# An antibody Fv against a phenylacetic acid degradation protein

Target, a phenylacetic acid degradation protein from Oceanospirillaceae: MCLTKDEVIKIFSEGFPGSKAVIEEVGDNWAVMRLPANTKHLRPGATVSGPAMMTLTDAVMWVAIIAQKGMQGFHSVTSSLSINFLNRPKHGDLIAKAEILKLGKRLVVGEVRLYSEGDDTPVAFSTVTYAIPHIK

Starting Fv: VH: QVQLRESGPGLVKPSQTLSLTCTVSGDSVSSEGNYWNWIRQRPGRGLEWIGYIDGNGNTYYNPSLRSRIAISLETAKNQLSLRLSSVSAADTAIYYCARDGVVVTGYNLEPGTFFWGQGTLVTVSS VL: DIQMTQSPSSLSASVGDRVTITCRASHNVEDVLNWYQQKPGKAPKLLIYAADNLQSGVPSRFSGSGSRTDFTLTISSLQPEDFAAYYCQQDLDDAQTFGQGTRLEIK

Here is the predicted structure of the unmutated complex.
Amino acid sequence: MCLTKDEVIKIFSEGFPGSKAVIEEVGDNWAVMRLPANTKHLRPGATVSGPAMMTLTDAVMWVAIIAQKGMQGFHSVTSSLSINFLNRPKHGDLIAKAEILKLGKRLVVGEVRLYSEGDDTPVAFSTVTYAIPHIK
Amino acid sequence: QVQLRESGPGLVKPSQTLSLTCTVSGDSVSSEGNYWNWIRQRPGRGLEWIGYIDGNGNTYYNPSLRSRIAISLETAKNQLSLRLSSVSAADTAIYYCARDGVVVTGYNLEPGTFFWGQGTLVTVSS
Amino acid sequence: DIQMTQSPSSLSASVGDRVTITCRASHNVEDVLNWYQQKPGKAPKLLIYAADNLQSGVPSRFSGSGSRTDFTLTISSLQPEDFAAYYCQQDLDDAQTFGQGTRLEIK
């Protein structure tokens, strides 16, 4: 792992000011993020939106890449993201778990599972591909 | 300026393991953005990429040789190594180590200079 | 595995000539292609990176062009020190590959 959790948190906060997402854990080729529930915007029975789940999916993969590559990965861009919505999310926090499957020089491939807090049944599954820019 | 120097036995017997070391000066083998390569050139042939190792120890190998290759870092000596197992006459070549990569400056990346060692001839013969 | 095919395999030319060497990839390599020069008994030297970017210290008579699968190295006015072997290399895939080489000889 190139960076510690604290270093990744600092980079994320500088690169994404105002993000509500929280980095929970970072390890070798994996990361966990939490999107806290925003109770001010939730109606009774409301759940986390598809776009919010896709945003968190993208963020947790980026975090996992930064932890491994350091600043070389900072300008990495999503090349593709495919998401399957498996179950309705529960009212509450959303947990995203990323696992890097290929950590290449130019291409990173991983998968992300999303969960409602306290539930071990995934609400979504995604495959994500990132491109690391080459120097020109 | 970065310099790379290959070292190892010039002669290896068939079926043995070829073991080479590349000593790096002017930069750290573990620095962010560095990719350390082994490349060989068989007699009368072109360049063949063997594999790379990055500063964190992540490796990628030429698929045609992958089962026989091990590349590692010795950070205390600022070295990288190549082990190629079960050699035959087809492994006779000049072996080069080479650095490519980037220089990290804050949130920016700049081109790193490519550096090649001088090469070392390894002959596989009885 | 991405195969790189150079043309021609060898070339004879005179000082002052314009020389072109081509490289074709079996798969799209975007612009992630490098050109190297190798003189006898010497390690290769980088000339061009990312298809068309001249490496620092390389004379301006060298240029590169192309993208995706078809790439060209050009020497606009050949000099005596340019007689060497030339190799292209794709670096898009982690399993990097070189072209088979082009030998440029004096006519």
């Amino acid at each position: 792992m190139c960076l510690t959790k604290d270093e990744v948190i600092k980079i994320f906060s500088e690169g994404f000011p105002g993000s509500k997402a929280v980095i929970e854990e970072v390890g070798d080729n994996w990361a966990v993020m939490r999107l806290p529930a925003n109770t001010k915007h939730l109606r009774p029975g409301a759940t986390v939106s598809g776009p919010a789940m896709m945003t968190l999916t993208d963020a947790v993969m980026w975090v996992a890449i930064i932890a491994q590559k350091g600043m070389q990965g900072f300008h990495s861009v999503t090349s593709s993201l495919s998401i399957n919505f498996l179950n309705r999310p529960k009212h509450g926090d959303l947990i995203a778990k990323a696992e890097i499957l290929k950590l290449g020089k130019r291409l990173v491939v991983g998968e992300v599972r999303l969960y409602s807090e306290g539930d071990d049944t995934p609400v979504a599954f995604s495959t994500v591909t990132y491109a690391i820019p080459h120097i020109k | 300026q970065v310099q790379l120097r290959e070292s190892g036995p010039g002669l290896v017997k068939p079926s043995q393991t070829l073991s080479l070391t590349c000593t790096v000066s002017g930069d750290s083998v573990s620095s962010e953005g560095n990719y350390w390569n082994w490349i060989r050139q068989r007699p009368g042939r072109g360049l063949e990429w063997i594999g790379y190792i990055d500063g964190n120890g992540n490796t990628y190998y030429n698929p045609s040789l992958r089962s026989r290759i091990a590349i590692s870092l010795e950070t205390a000596k600022n070295q990288l190594s190549l082990r190629l197992s079960s050699v035959s006459a087809a492994d006779t070549a000049i072996y080069y180590c080479a650095r490519d990569g980037v220089v990290v400056t804050g949130y920016n990346l700049e081109p790193g200079t490519f550096f090649w060692g001088q090469g070392t001839l390894v002959t596989v013969s009885s | 595995d991405i195969q790189m095919t150079q043309s021609p395999s060898s070339l004879s030319a005179s000082v002052g000539d314009r020389v072109t060497i081509t490289c074709r990839a079996s798969h799209n390599v975007e612009d992630v292609l490098n050109w190297y020069q190798q003189k006898p008994g010497k390690a290769p030297k980088l000339l061009i990176y990312a298809a068309d970017n001249l490496q620092s210290g390389v004379p301006s008579r060298f240029s590169g062009s192309g993208s995706r699968t078809d790439f060209t190295l050009t020497i606009s006015s050949l000099q005596p020190e340019d007689f060497a072997a030339y190799y292209c290399q794709q670096d898009l895939d982690d399993a990097q590959t070189f072209g088979q080489g082009t030998r440029l000889e004096i006519k």

The site combined a helical patch around target Met71 and Gln72, a basic stretch containing Lys102, Lys105 and Arg106, and the tail from Ile132 to Lys136. All structures and binding outcomes here were computed by a prediction model, and none was measured. Residues are numbered sequentially along each chain.

## The helical patch and the tail

The first variant put serine in place of heavy-chain Glu32, threonine in place of light-chain Asn53 and glutamate in place of light-chain Gln96, and predicted affinity fell sharply. Glu32 had hydrogen-bonded to the backbone of target Met71, Asn53 had rested against target Lys136, and Gln96 had grazed target Lys105. Serine may have been too short for the backbone bond, but the variant could not be placed reliably.

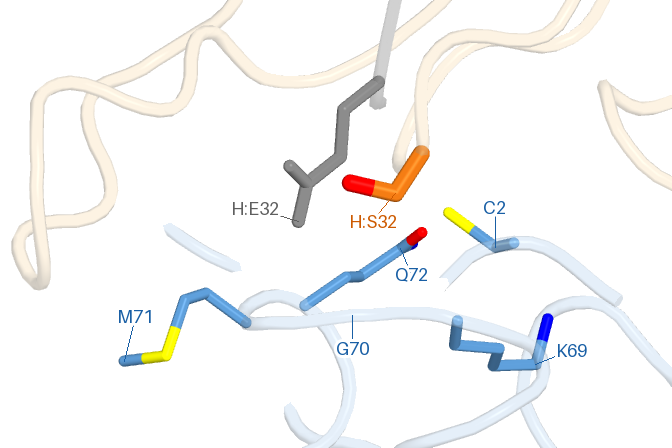
Serine in place of heavy-chain Glu32 near target Gly70 and Met71, with the old side chain gray, the new one orange and target residues blue. Only one of the repeated predictions is pictured each time, with dashes for its possible hydrogen bonds; the text counts only contacts that most of the models share.

A variant with isoleucine in place of heavy-chain Val103, tyrosine in place of light-chain Val32 and threonine in place of light-chain Asn53 was predicted to perform better than the starting Fv. Valine 32 had met only target His134, whereas tyrosine also reached Arg106 and hydrogen-bonded to the Ile132 backbone. Ile103 made no lasting contact, and Thr53 only brushed target Lys136. The tyrosine was a plausible but unisolated cause, and all three mutations entered the working design.

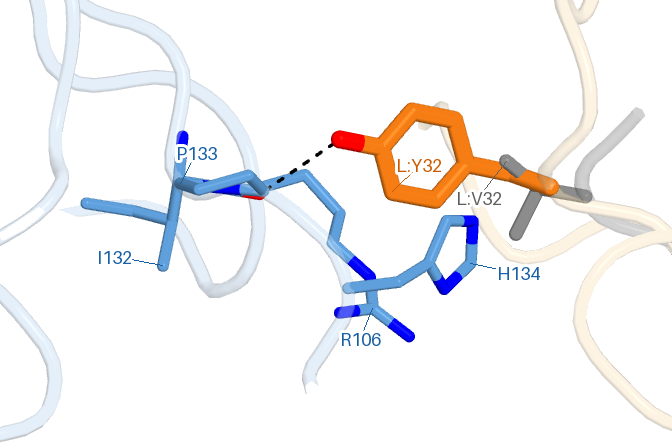
Tyrosine in place of light-chain Val32, with target Arg106, Ile132 and His134.

Benchmarked against this working design, a variant with phenylalanine and glycine in place of heavy-chain Tyr35 and Tyr52, and serine and asparagine in place of light-chain Asp31 and Asp93, ranked far lower for predicted binding. Its pose was uncertain. The mutations removed the Tyr35 hydroxyl that bonded to target Lys69 and Gln72, the Tyr52 ring against target Lys105, and the Asp31 charge paired with target Lys136. Asp93 had been marginal.

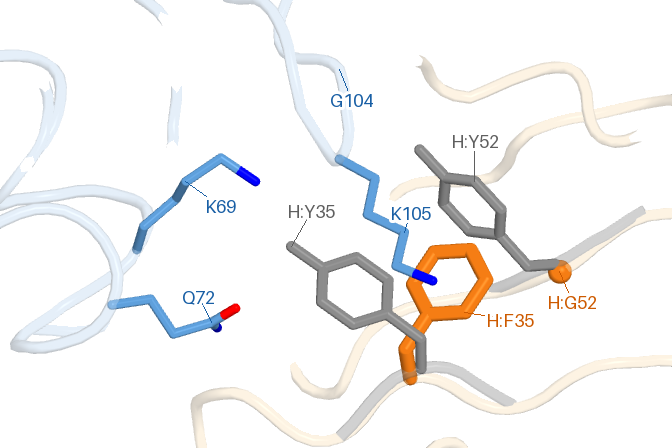
Phenylalanine and glycine in place of heavy-chain Tyr35 and Tyr52, overlaid on the earlier pose near target Lys69, Gln72 and Lys105.

With asparagine in place of light-chain Asp31 alone, predicted affinity dropped steeply. The aspartate had formed a salt bridge with target Lys136 and a hydrogen bond with His134. Asparagine is similar in size but neutral, so the charge probably mattered, although no dependable pose emerged.

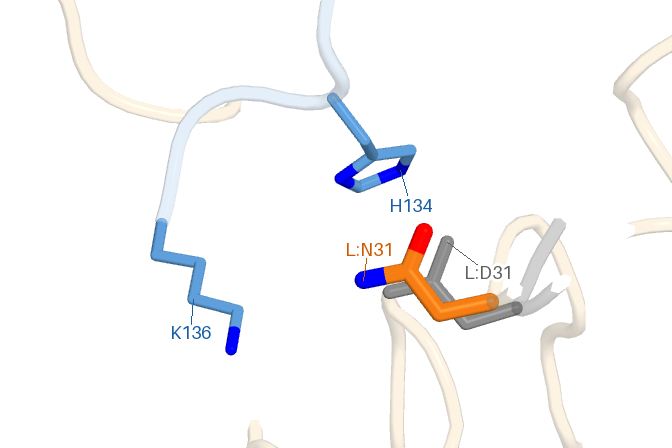
Asparagine in place of light-chain Asp31, with target His134 and Lys136.

A variant with serine in place of heavy-chain Gly106, and isoleucine and leucine in place of light-chain Asp31 and Tyr49, performed far worse than the working design in the prediction. Gly106 had only skimmed target Met71, and Tyr49 the tail. Isoleucine could supply neither polar interaction of Asp31, a possible explanation, though the complex remained unresolved.

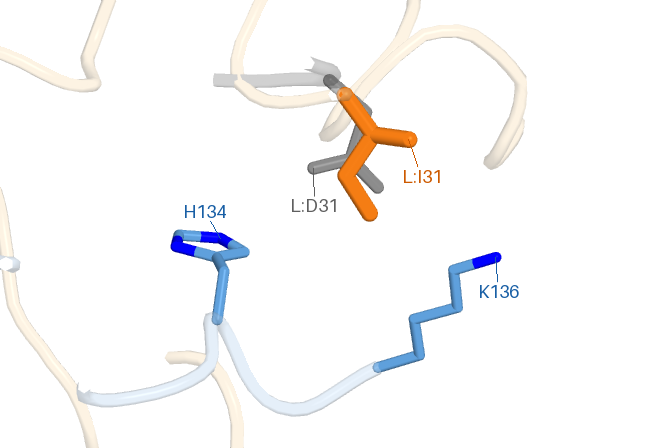
Isoleucine in place of light-chain Asp31, with target His134 and Lys136.

## The aromatic contacts and their neighbours

Tyrosine and threonine in place of heavy-chain Asp100 and Tyr107, with asparagine in place of light-chain Tyr32, ranked far below the working design for predicted binding. Asp100 had paired with target Lys105, Tyr107 had lain against target Lys10 and Glu14, and Tyr32 had engaged the tail. Without a trustworthy pose, the lost charge could not be separated from the lost rings.

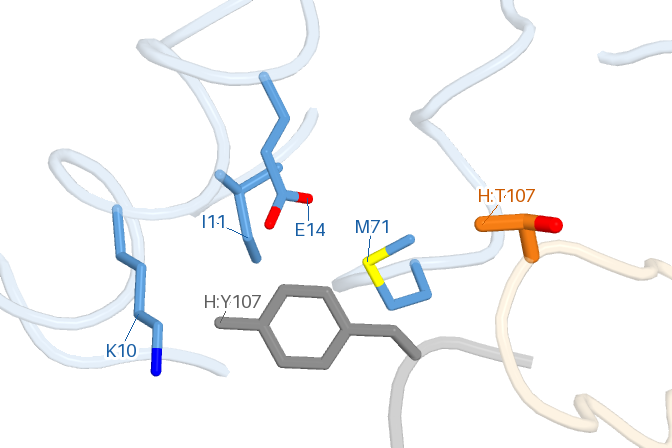
Threonine in place of heavy-chain Tyr107, overlaid on the earlier pose near target Lys10 and Glu14.

With tyrosine and glutamine in place of heavy-chain Glu32 and Tyr35, and glutamate in place of light-chain Leu92, modelled affinity fell a long way. Leu92 had scarcely met target Arg106, but the heavy-chain pair had hydrogen-bonded to target Lys69, Met71 and Gln72. The replacements could also form hydrogen bonds, though perhaps with unsuitable geometry; their placement was uncertain.

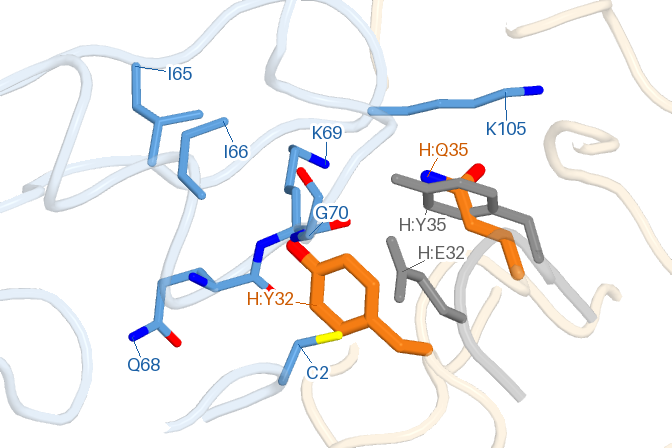
Tyrosine and glutamine in place of heavy-chain Glu32 and Tyr35, overlaid on the earlier pose near target Lys69, Gly70 and Lys105.

A variant with glutamate, tryptophan and serine in place of light-chain Asp31, Tyr32 and Asp93 was predicted to perform far worse than the working design. Asp93 had only grazed target Lys102. Beside the tail, charge and aromatic character were retained, but both side chains grew and the tyrosine hydroxyl was lost. Fit may therefore have mattered too, though no firm pose showed this.

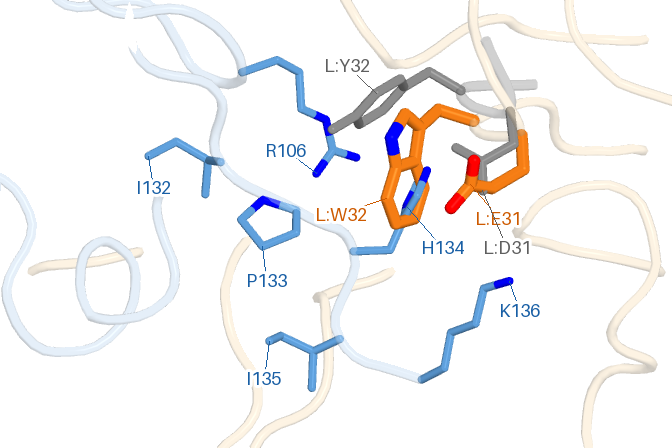
Glutamate and tryptophan in place of light-chain Asp31 and Tyr32, overlaid on the earlier pose near target Ile132, His134 and Lys136.

Leucine in place of heavy-chain Asn34 ranked higher for predicted binding and joined the working design. Neither residue touched the target steadily, so any effect was presumably indirect. In the light chain, Tyr32 gained contact with target Ile132 and Pro133, and Tyr49 with target His134, while Asp91 and Asp94 lost salt bridges to target Lys105 and Lys102, respectively.

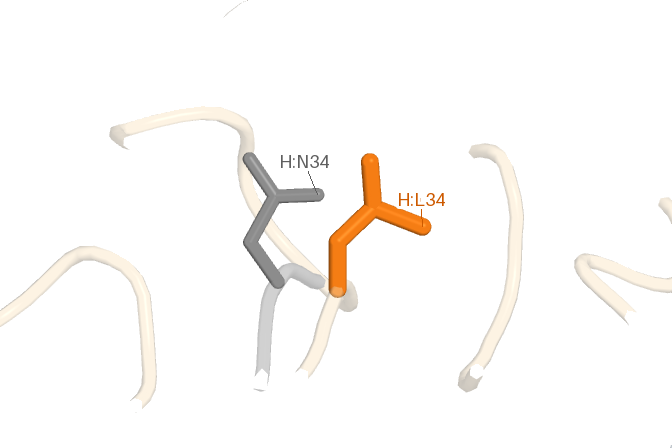
Leucine in place of heavy-chain Asn34, with no target residue near enough to be drawn.

## The basic stretch and the flanking hydrophobic surface

With tyrosine and phenylalanine in place of heavy-chain Asp100 and Val102, and threonine in place of light-chain Tyr32, predicted affinity declined sharply. The model found no convincing arrangement. Possible causes were the lost charge opposite target Lys105, crowding where Val102 had met target Gln72 and Ile135, and the missing ring along the tail.

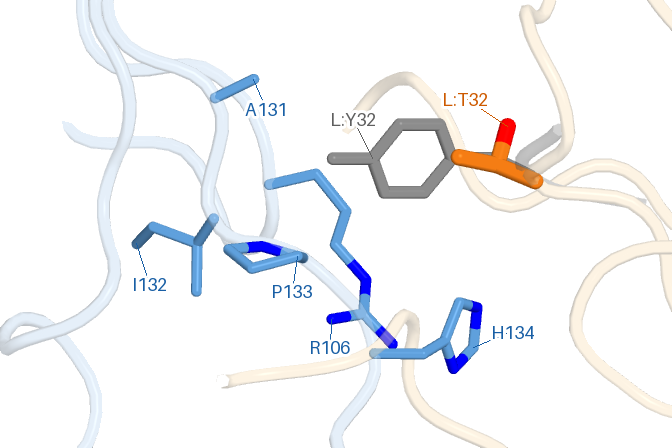
Threonine in place of light-chain Tyr32, overlaid on the earlier pose near target Arg106, Ile132 and His134.

A variant with arginine and tyrosine in place of heavy-chain Tyr52 and Val102, and arginine in place of light-chain Asp94, fared far worse than the working design in the prediction. Tyr52 had leaned on target Lys105, and Asp94 had bonded to that lysine's backbone. Arginines there could have repelled the basic stretch, and position 102 again gained bulk, but the pose was too uncertain to tell.

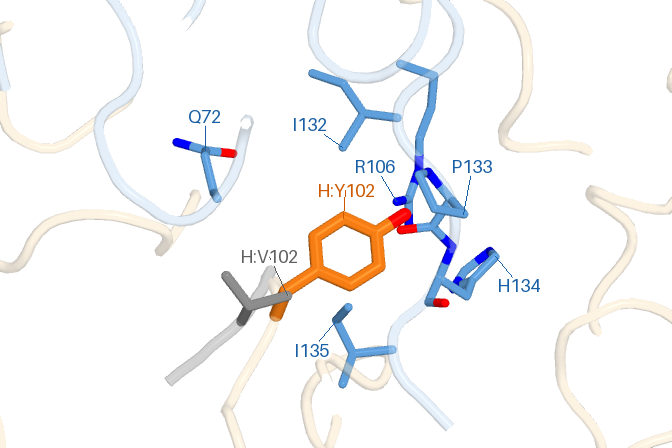
Tyrosine in place of heavy-chain Val102, overlaid on the earlier pose near target Gln72 and Ile135.

Glycines in place of heavy-chain Val104 and Tyr107 and light-chain Asp91 ranked far lower for predicted binding. The heavy-chain pair had covered target Met71, and Asp91 had made a salt bridge to target Arg106 and a hydrogen bond to His134. Glycine offers no side chain and loosens loops, either of which could explain the poorly defined complex.

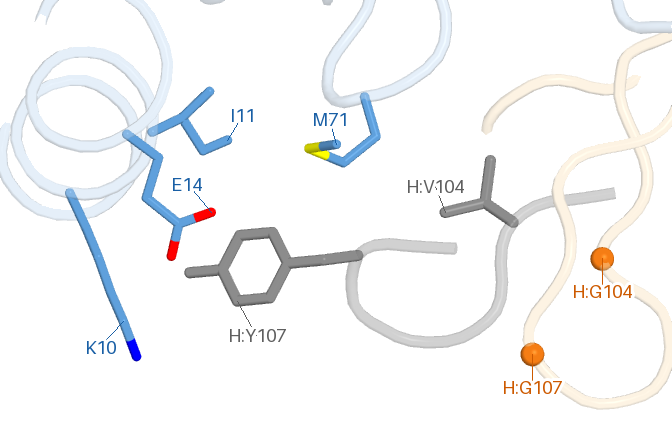
Glycines in place of heavy-chain Val104 and Tyr107, overlaid on the earlier pose near target Glu14 and Met71.

With leucine in place of light-chain Tyr32 alone, predicted affinity fell. Leucine still met target Arg106 and His134 but lost Ile132, Pro133 and the backbone hydrogen bond. Light-chain Tyr49 and Asp91 also lost tail contacts. Gains elsewhere, including a renewed salt bridge from light-chain Asp31 to target Lys136, did not compensate. Tyrosine's reach and hydroxyl apparently offered more than hydrophobicity alone.

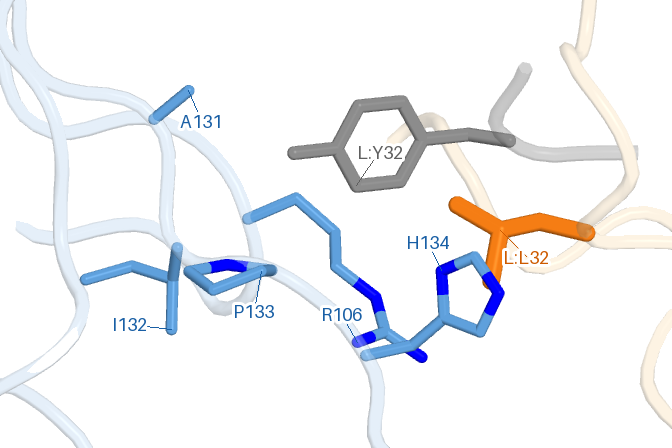
Leucine in place of light-chain Tyr32, with target Arg106, Ile132, Pro133 and His134.

A variant with methionine and phenylalanine in place of heavy-chain Glu32 and Pro111, and tyrosine in place of light-chain Asp91, was predicted to perform far below the working design. It could not be positioned with assurance. The carboxylates facing target Met71 and Arg106 were gone, and a bulky ring replaced the proline nestled against target Ile135 and Lys136. Any of these could have contributed.

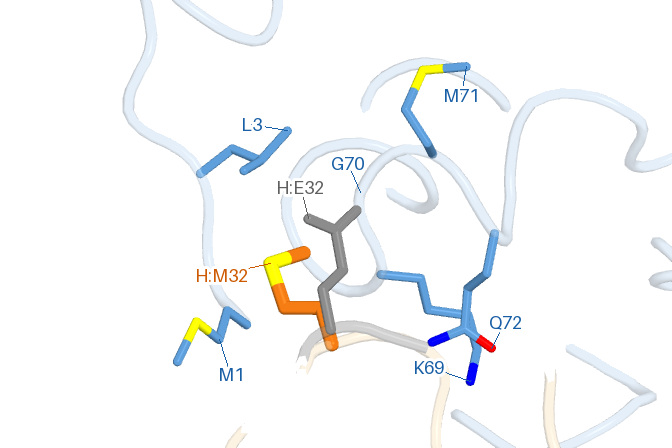
Methionine in place of heavy-chain Glu32, overlaid on the earlier pose near target Gly70 and Met71.

## The surroundings of target Met71

Benchmarked against the working design, a variant with lysine, aspartate, isoleucine and threonine in place of heavy-chain Thr59, Tyr60, Val104 and Asn108, respectively, ranked higher for predicted binding. Asp60 made a new salt bridge to target Lys102, and light-chain Asp94 regained its own. Ile104 extended from target Met71 to Gln72, which heavy-chain Val102 released. Lys59 and Thr108 made no steady contact. Charge pairing and fuller packing may both have helped, and all four mutations were carried forward.

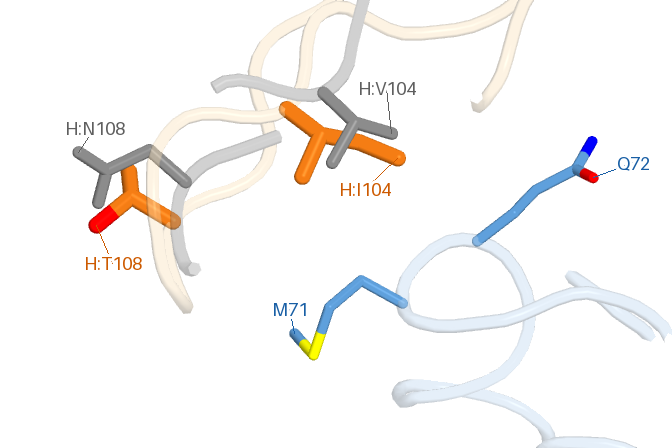
Isoleucine and threonine in place of heavy-chain Val104 and Asn108, with target Met71 and Gln72.

With threonines in place of heavy-chain Glu32 and light-chain Tyr49, and serine in place of light-chain Leu92, predicted affinity fell steeply. Thr32 touched target Lys69 but lost the Met71 backbone bond. Thr49 no longer reached target His134 or Lys136, and Ser92 gave up target Leu107. Light-chain Tyr32 also lost its backbone bond. The shorter side chains seemingly weakened several edges at once.

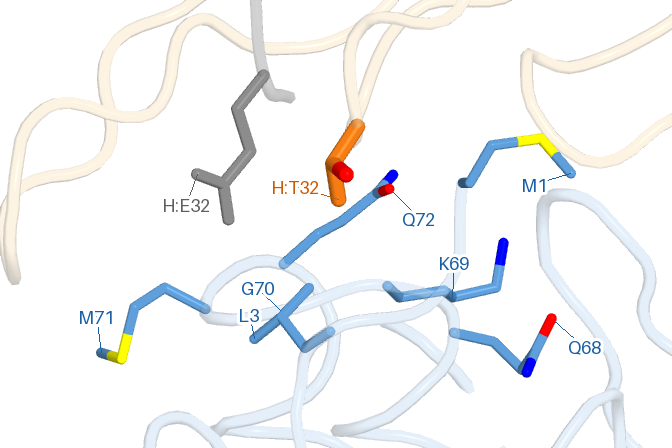
Threonine in place of heavy-chain Glu32, with target Lys69, Gly70 and Met71.

Arginine in place of heavy-chain Tyr107 was predicted to perform on par with the working design and was not adopted. It kept the contacts with target Glu14 and Met71 and added a salt bridge to Glu14. The cost of stripping water from the charges may have offset that gain.

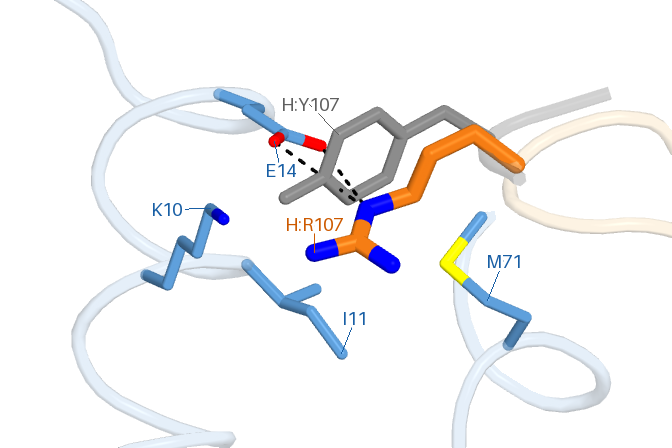
Arginine in place of heavy-chain Tyr107, with target Glu14 and Met71.

## The interface as a whole

The best design carried heavy-chain Leu34, Lys59, Asp60, Ile103, Ile104 and Thr108, and light-chain Tyr32 and Thr53. Its predicted binding ranked far above that of the starting Fv, with moderate confidence in the interface.

Final Fv: VH: QVQLRESGPGLVKPSQTLSLTCTVSGDSVSSEGLYWNWIRQRPGRGLEWIGYIDGNGNKDYNPSLRSRIAISLETAKNQLSLRLSSVSAADTAIYYCARDGVIITGYTLEPGTFFWGQGTLVTVSS VL: DIQMTQSPSSLSASVGDRVTITCRASHNVEDYLNWYQQKPGKAPKLLIYAADTLQSGVPSRFSGSGSRTDFTLTISSLQPEDFAAYYCQQDLDDAQTFGQGTRLEIK

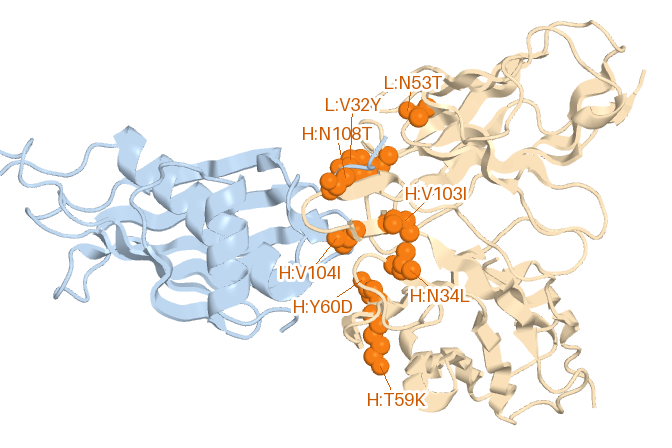
The final complex, with the target pale blue, the binder pale orange and side chains that differ from the start as orange spheres.

The predictions favored acidic side chains facing the target's basic stretch: heavy-chain Asp60 and light-chain Asp94 at Lys102, heavy-chain Asp100 at Lys105, and light-chain Asp91 at Arg106. Around target Met71, Gln72 and Ile135, they favored the compact hydrophobic heavy-chain residues Val102, Ile104, Leu109 and Pro111. Heavy-chain Glu32, Tyr35 and Tyr52 supplied hydrogen bonds, and light-chain Tyr49 lined the tail. Most of these preferences rested on contacts and combined mutations.

Single mutations gave firmer predictions. They favored tyrosine over leucine at light-chain 32 and leucine over asparagine at heavy-chain 34, and accepted tyrosine or arginine at heavy-chain 107. They also favored aspartate over asparagine at light-chain 31, although it made no steady contact in the final model. The predictions argued against neutralizing the acidic contacts, bringing arginines toward the basic stretch, shortening side chains that reached the target, or putting aromatic rings at heavy-chain 102 and 111.